# Designing a nanobody against a bacterial response regulator

This site on a bacterial response regulator poses a problem of mixed chemistry. Leucines, isoleucines and aromatic rings lie alongside arginines and glutamates, so a binder has to cover an oily surface while leaving the nearby charges with water or a polar partner.

The target sequence: MLQILLIEDEQRIAELIKRGLEEQGYAVTVAFDGLTGKKLAIGNQYDIIITDIILPSINGIDLCKQIRNVKPDVPINVVCF

The starting nanobody: QVQLVETGGGLVQPGGSLRLSCAASGFTFIPILMGWARQVPGKGLEWVSYINYGGDSDYQDSVKGRFTISRDNAKSTVYLQMNSLKPEDTAVYYCATLAVDLDTQRISSSWGQGTQVTVSS

The two are predicted to dock like this:
Amino acid sequence: MLQILLIEDEQRIAELIKRGLEEQGYAVTVAFDGLTGKKLAIGNQYDIIITDIILPSINGIDLCKQIRNVKPDVPINVVCF
Amino acid sequence: QVQLVETGGGLVQPGGSLRLSCAASGFTFIPILMGWARQVPGKGLEWVSYINYGGDSDYQDSVKGRFTISRDNAKSTVYLQMNSLKPEDTAVYYCATLAVDLDTQRISSSWGQGTQVTVSS
Repeated sequence: MLQILLIEDEQRIAELIKRGLEEQGYAVTVAFDGLTGKKLAIGNQYDIIITDIILPSINGIDLCKQIRNVKPDVPINVVCF
Repeated sequence: QVQLVETGGGLVQPGGSLRLSCAASGFTFIPILMGWARQVPGKGLEWVSYINYGGDSDYQDSVKGRFTISRDNAKSTVYLQMNSLKPEDTAVYYCATLAVDLDTQRISSSWGQGTQVTVSS
């Protein structure tokens, strides 16, 4: 079973994503803030890390586009909106 | 990669209605989450409404009771019915999705290019 860390501070969105992923057979751990998420990501083995999915700032949209264009130092299993 | 196309934006008077559509296409995928965020002039991006594959949805407080999100799984399309529009709803509306690629088992996100909604007298 693939293990997912979901870092999302909006609880309503996090629950929508968690349920959707669980229906597809993923195991999901949720962190509601970046500090907790970072600690979990460092201390544990996850197959996929999902962060900043739904509420990018204007700079966050540009950052996500920049990350998608950035070379392979971006973790392949980190999803950024 | 999933491609998203938004339609339905435009100019409307206060109290009016618009229906946005977002059609997703690409390789075989499951849209775990689809929905809308908006860029309000002079403010940052804010979420509007999202719906997951199972049909569960939620709304930002400022639009509850006025906006309704729905989906058509056969067409891979999500809709946003916007009623009782106010000038503060003026924004660029972006469709977004989080999806599983069934061939590779990868999870990816995509955003549309946006559609302008203007609510003005």

Residues are numbered sequentially along each chain, without an antibody numbering scheme. All structures and binding changes here are computed, and none is measured in the lab.

The nanobody meets the target through its three binding loops, CDR1, CDR2 and CDR3, and part of its framework. Each design adds substitutions to the running best, initially the starting nanobody, and only predicted improvements are carried forward.

1. Which is predicted to bind more tightly, S108Q/S109I or the running best? Neither; they look equivalent. In CDR3, glutamine gives up S108's faint contact with target V79, while isoleucine at 109 rests on V79 instead of target F81. The binder's W111 also loses F81, so the larger side chains seem mostly to rearrange contacts.

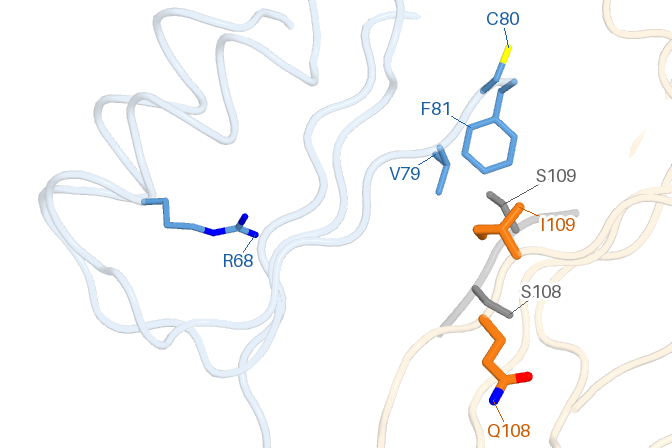
S108Q/S109I near target V79, C80 and F81, with old side chains in gray, new ones in orange and target residues in blue. These views use one predicted model apiece and draw its polar contacts as dashes; some don't hold up in repeat predictions, and the text doesn't count them.

2. Does N52K/G54K undermine what the running best does well? Yes, predicted binding falls sharply. In CDR2, N52 hydrogen-bonds to the backbone of target L16, and G54 grazes target E23. The variant cannot be placed with confidence. Lysines might seem suited to E23, but they may sacrifice that bond, crowd the helix or repel target R19.

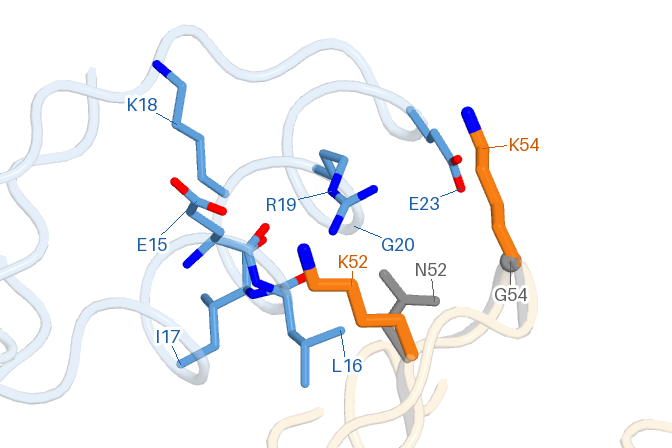
N52K/G54K laid onto the earlier design's pose, near target L16, R19, G20 and E23.

3. Is Q105S a favorable change for binding? The prediction is neutral. Glutamine at this CDR3 position only brushes target Y26, and serine brushes Y26 and target I48. The binder's L98 loses target I17 at no evident cost.

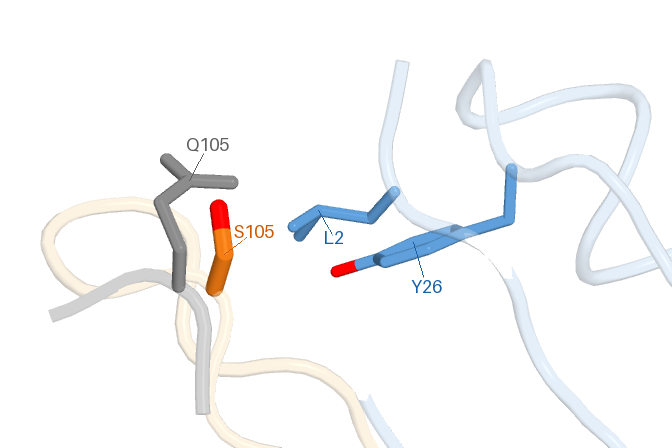
Q105S with target L2 and Y26.

4. Compare L33Y/Y50K with the running best: which should bind more tightly? The running best, by a wide predicted margin. L33 in CDR1 and Y50 in CDR2 together cover target I13, L16, I17 and I54. The variant has no reliable pose, plausibly because it brings extra bulk and a charge into this hydrophobic patch.

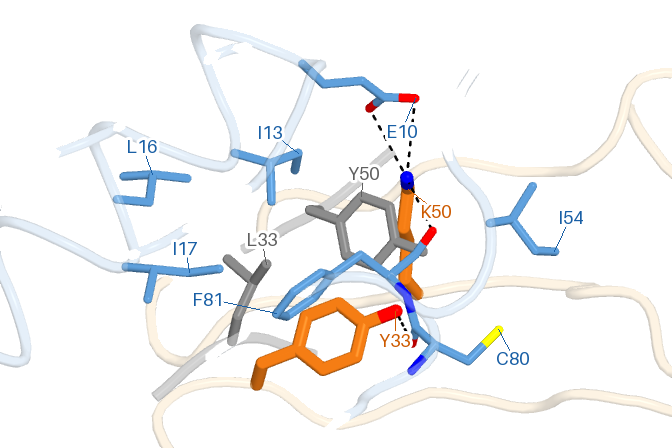
L33Y/Y50K among target I13, L16, I17 and I54.

5. Does I30V/I32R weaken the modelled interface? Yes, severely. In CDR1, I30 lies against target Q24, and I32 against target G20 and L21. Where the variant sits is uncertain. Arginine on that uncharged stretch of helix is the likelier culprit, though the two substitutions are not separated.

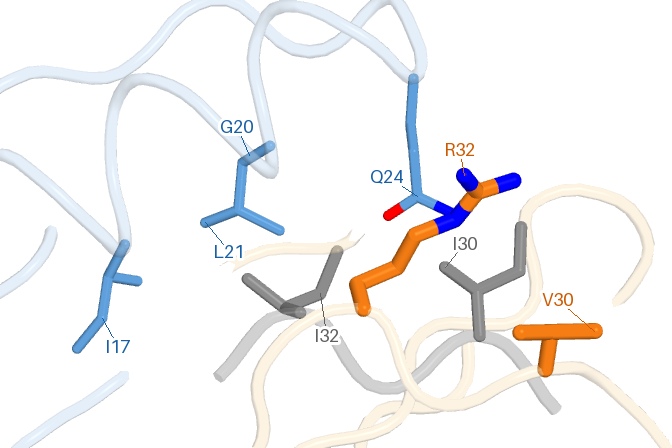
I30V/I32R beside target I17, G20, L21 and Q24.

6. Is D58Y good for binding? No, it is predicted to be unfavorable. Both side chains at this CDR2 position lean on target R12, but tyrosine removes a negative charge beside that arginine. The framework's W47 also loses target E10 and R12 while gaining F81. Either effect could contribute.

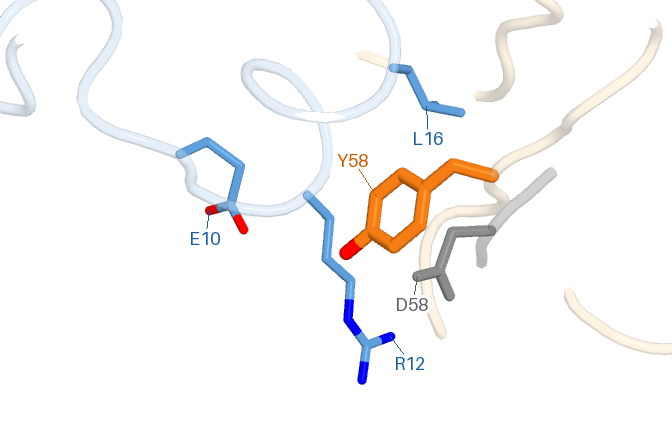
D58Y with target E10, R12 and L16.

7. Which has the stronger predicted binding, L33V/Y53S or the running best? They come out about level. The shorter valine keeps target I17 but loses L16 and I54, and the binder's I30 leaves target Q24. In CDR2, serine replaces a tyrosine that hardly reaches the target and forms a hydrogen bond to target E23, which may offset the lost packing.

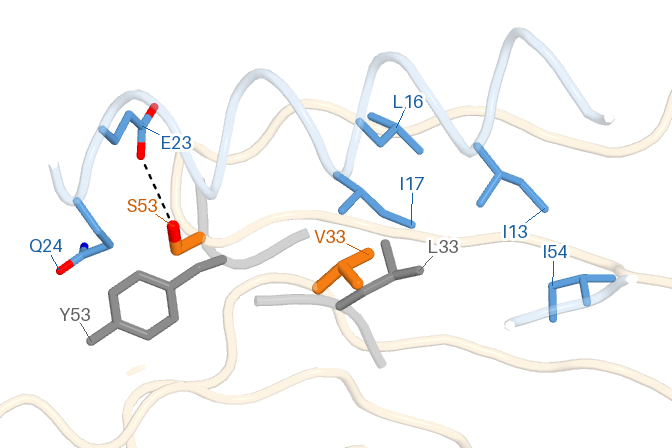
L33V/Y53S near target L16, I17, E23, Q24 and I54.

8. Does I32M/D58E set the running best back? No, it keeps pace in the prediction. Methionine retains target G20 and L21 and adds Q24, which the binder's I30 gives up. Glutamate stays against target R12 and reaches L16. Each substitution preserves the original chemistry, which probably explains the tolerance.

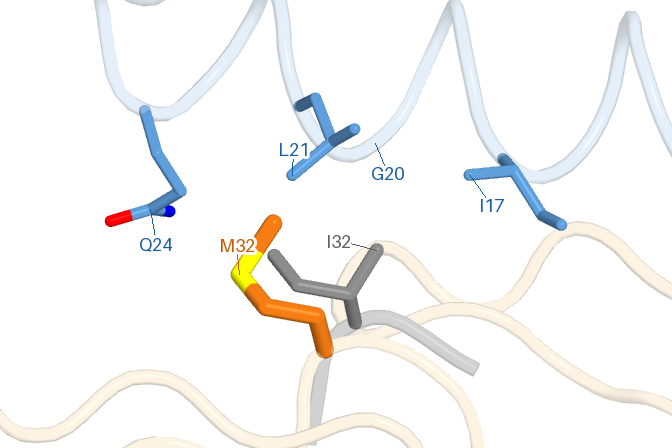
I32M with target I17, G20, L21 and Q24.

9. Is T97W/S110W favorable? It is predicted to be neither helpful nor harmful. T97 skims target F81, S110 has no lasting contact, and neither CDR3 tryptophan settles on the target. The binder's W111 loses F81 as well. Large rings presumably add little without a surface to cover.

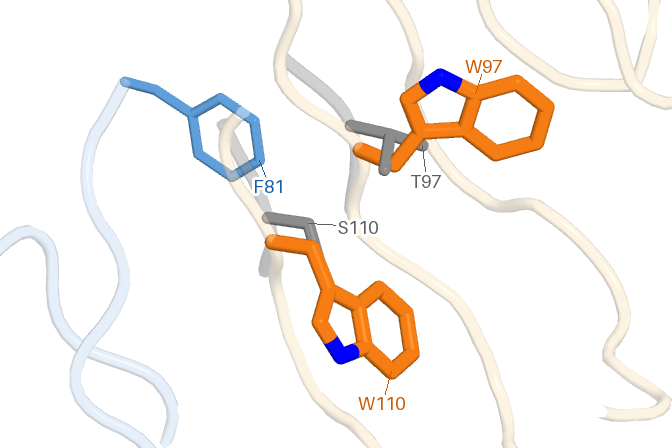
T97W/S110W with target F81.

10. Compare P31I/L102K with the running best: which binds more tightly in the model? The variant does, and it becomes the running best. Neither position, 31 in CDR1 or 102 in CDR3, holds a steady contact before or after. Elsewhere, hydrogen bonds appear from the binder's G54 backbone to target E23 and from its Q105 to target Y26, while its W111 loses target F81. The benefit may be indirect, through loop shape, and cannot be assigned to either substitution.

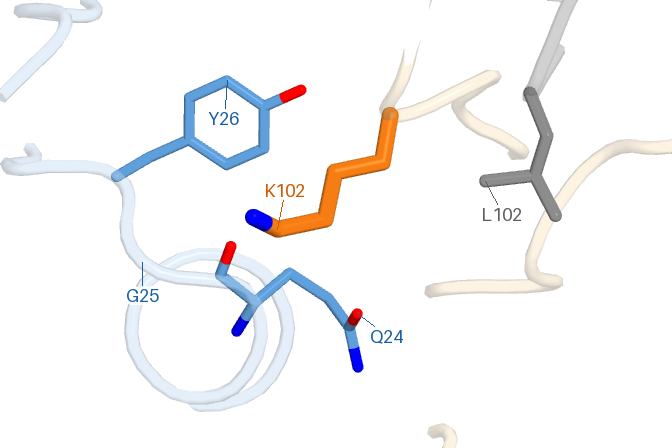
L102K near target Q24, G25 and Y26, with the old binder laid onto the new pose.

11. Does I107L undermine the running best? Yes, predicted binding weakens. Both isomers at this CDR3 position sit on target strand residues I48 and I50. However, the binder's L33 and Y50 lose target F81 and its V100 loses target Y26, although its W111 regains F81. Moving a side chain's branch point seems enough to shift packing elsewhere.

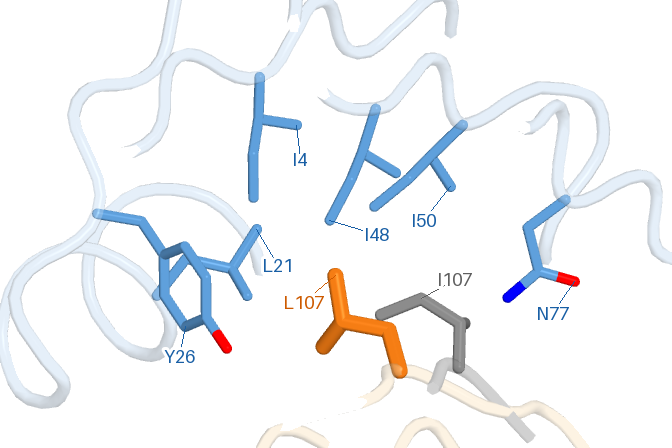
I107L among target Y26, I48, I50 and N77.

12. Is Q105A a favorable substitution? No, it is computed to be unfavorable. Q105 now touches target L2 and hydrogen-bonds to target Y26, a bond that alanine's methyl group cannot make. The binder's G54 also loses its bond to target E23, and its L33 and L98 leave target F81. A polar group here may help anchor the loop.

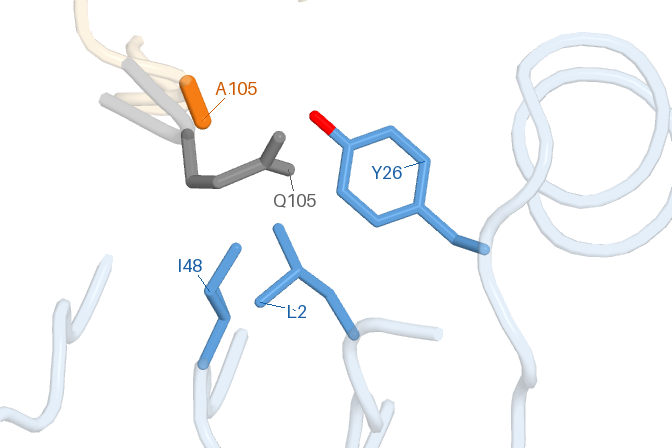
Q105A with target L2, Y26 and I48.

13. Which is expected to bind more tightly, K102R or the running best? The running best. Arginine keeps the positive charge and hydrogen-bonds to target Q24, whereas lysine has no persistent partner at this stage. The contacts do not explain the drop.

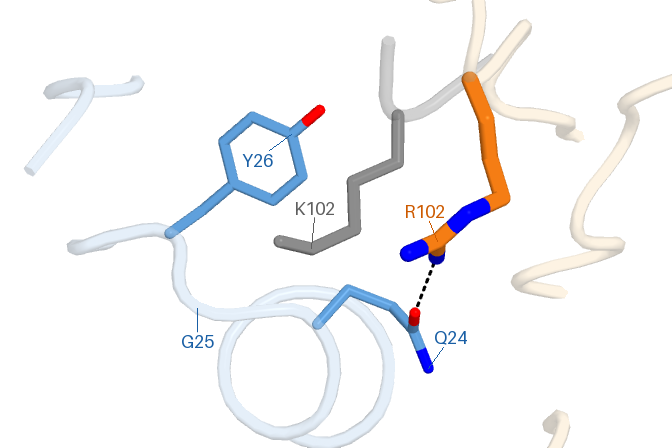
K102R beside target Q24, G25 and Y26.

14. Does I32M/Y50G erode predicted binding? Yes, greatly. Methionine again covers target G20, L21 and Q24, but glycine removes the ring that lies on target I13 and F81. The binder's I30, W47 and V100 lose contacts too. Since I32M is tolerated in design 8, the missing tyrosine is the likelier cause.

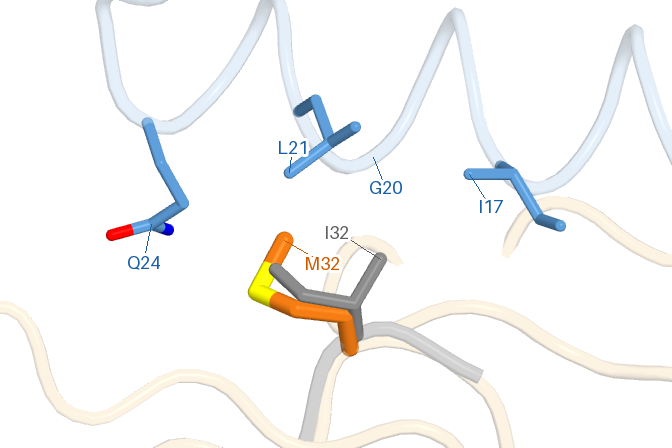
I32M beside target I17, G20, L21 and Q24.

15. Does S57L help binding? Its predicted effect is neutral. Like serine, leucine at this CDR2 position only grazes target L16, so its hydrophobic surface appears to go unused. Next door, the binder's D56 loses its packing against target R19.

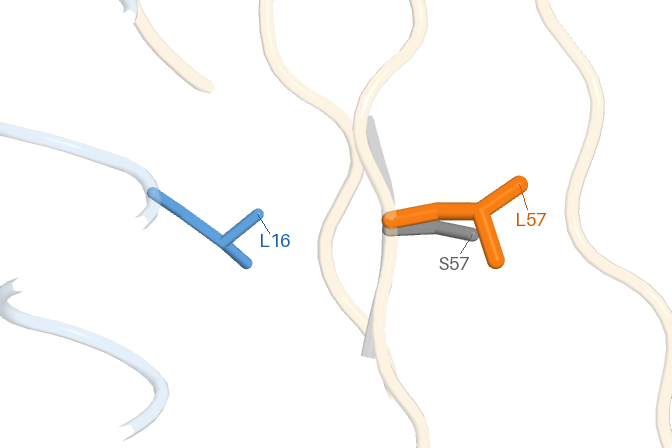
S57L with target L16.

16. Between L33D/Y50M and the running best, which has the tighter predicted binding? The running best, by far. The binder's L33 and Y50 now cover target I13, L16, I17 and F81, and the variant finds no dependable placement. Burying aspartate there would probably be costly, and losing the aromatic ring may add to that cost.

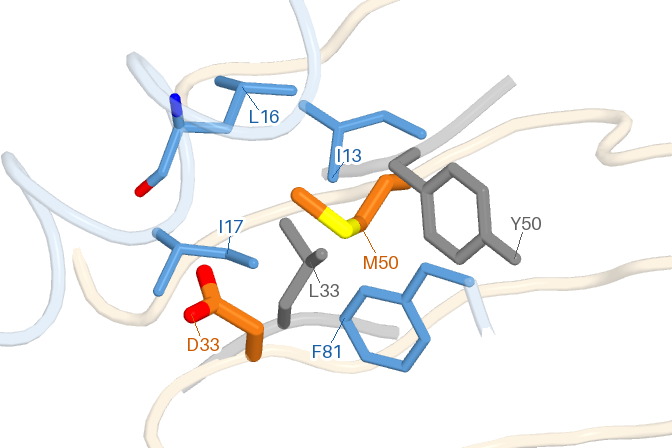
L33D/Y50M among target I13, L16, I17 and F81.

17. Does S109F undermine what the running best does well? No, it builds on it, improving predicted binding, and is carried forward. Serine touches only target V79, whereas phenylalanine spreads across V79, C80 and F81. Isoleucine here, paired with S108Q in design 1, reaches only V79 and brings no gain, so the ring's breadth may matter more than hydrophobicity alone.

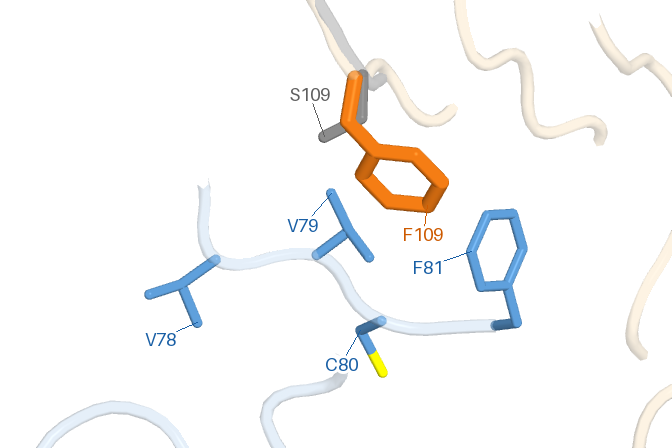
S109F with target V78, V79, C80 and F81.

18. Is F29S/Q105S favorable for binding? Yes, the prediction improves, and this becomes the running best. Position 29 in CDR1 has no stable target contact with either side chain. Serine at 105 gives up target L2 but keeps both the packing and the hydrogen bond with target Y26. Q105S alone is neutral in design 3, so the gain could come from F29S or from the changed background; the contacts leave this open.

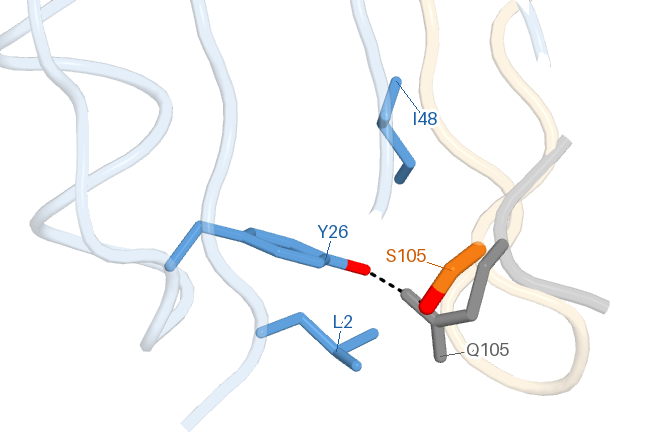
Q105S beside target L2, Y26 and I48.

19. Compare N52I with the running best: which is predicted to bind more tightly? The running best, by a large margin. Isoleucine touches target L16, R19 and G20, but its side chain cannot hydrogen-bond to the L16 backbone. The binder's Y50 and L98 also lose target F81, and L98 loses target I17. Together with design 2, this suggests that asparagine's compact amide is worth more here than extra packing.

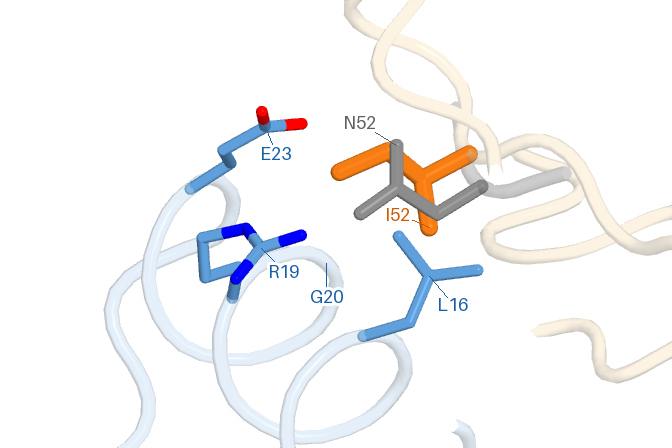
N52I with target L16, R19, G20 and E23.

The best design overall is design 18, which carries F29S/P31I/L102K/Q105S/S109F. Its interface is modelled with confidence, and it is predicted to bind far better than the starting nanobody.

Its sequence: QVQLVETGGGLVQPGGSLRLSCAASGFTSIIILMGWARQVPGKGLEWVSYINYGGDSDYQDSVKGRFTISRDNAKSTVYLQMNSLKPEDTAVYYCATLAVDKDTSRISFSWGQGTQVTVSS

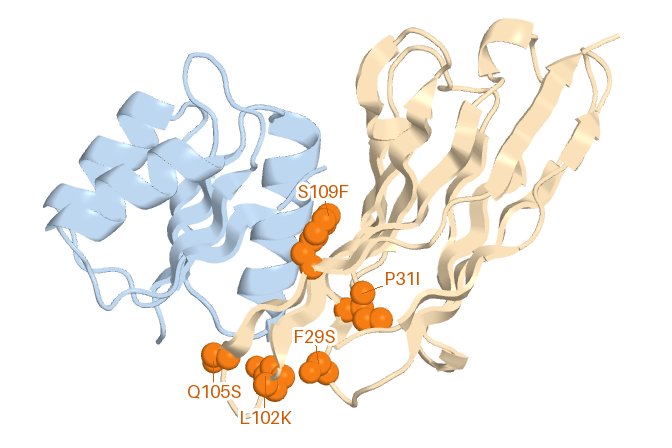
The final complex, with the target in pale blue, the binder in pale orange and side chains that differ from the start as orange spheres.

What does this target want from a binder? The predictions favor a hydrophobic center, with the binder's I32 on target G20 and L21, and its L33, Y50 and L98 over target I13, L16, I17 and F81. Methionine at 32 and valine at 33 are tolerated in the pairs tried. In CDR3, they favor isoleucine over leucine at 107 and a broad aromatic ring at 109, across target V79, C80 and F81.

Around that center, they favor well-placed polar groups: asparagine at binder position 52 for the target's L16 backbone, a hydrogen-bonding side chain at 105 for target Y26, and an acid at 58 beside target R12. The binder's D56 and D61 form salt bridges with target R19 and R12, respectively, though neither is varied. At 102, lysine fares better than arginine, and in the final model it bonds to the backbone of target Q24.

The predictions argue against placing charge at binder positions 32, 33 or 50, removing the ring at 50, or replacing N52, although most of that evidence comes from paired substitutions. Extra bulk that scarcely reaches the target, as at binder positions 57, 97 and 110, brings no predicted gain.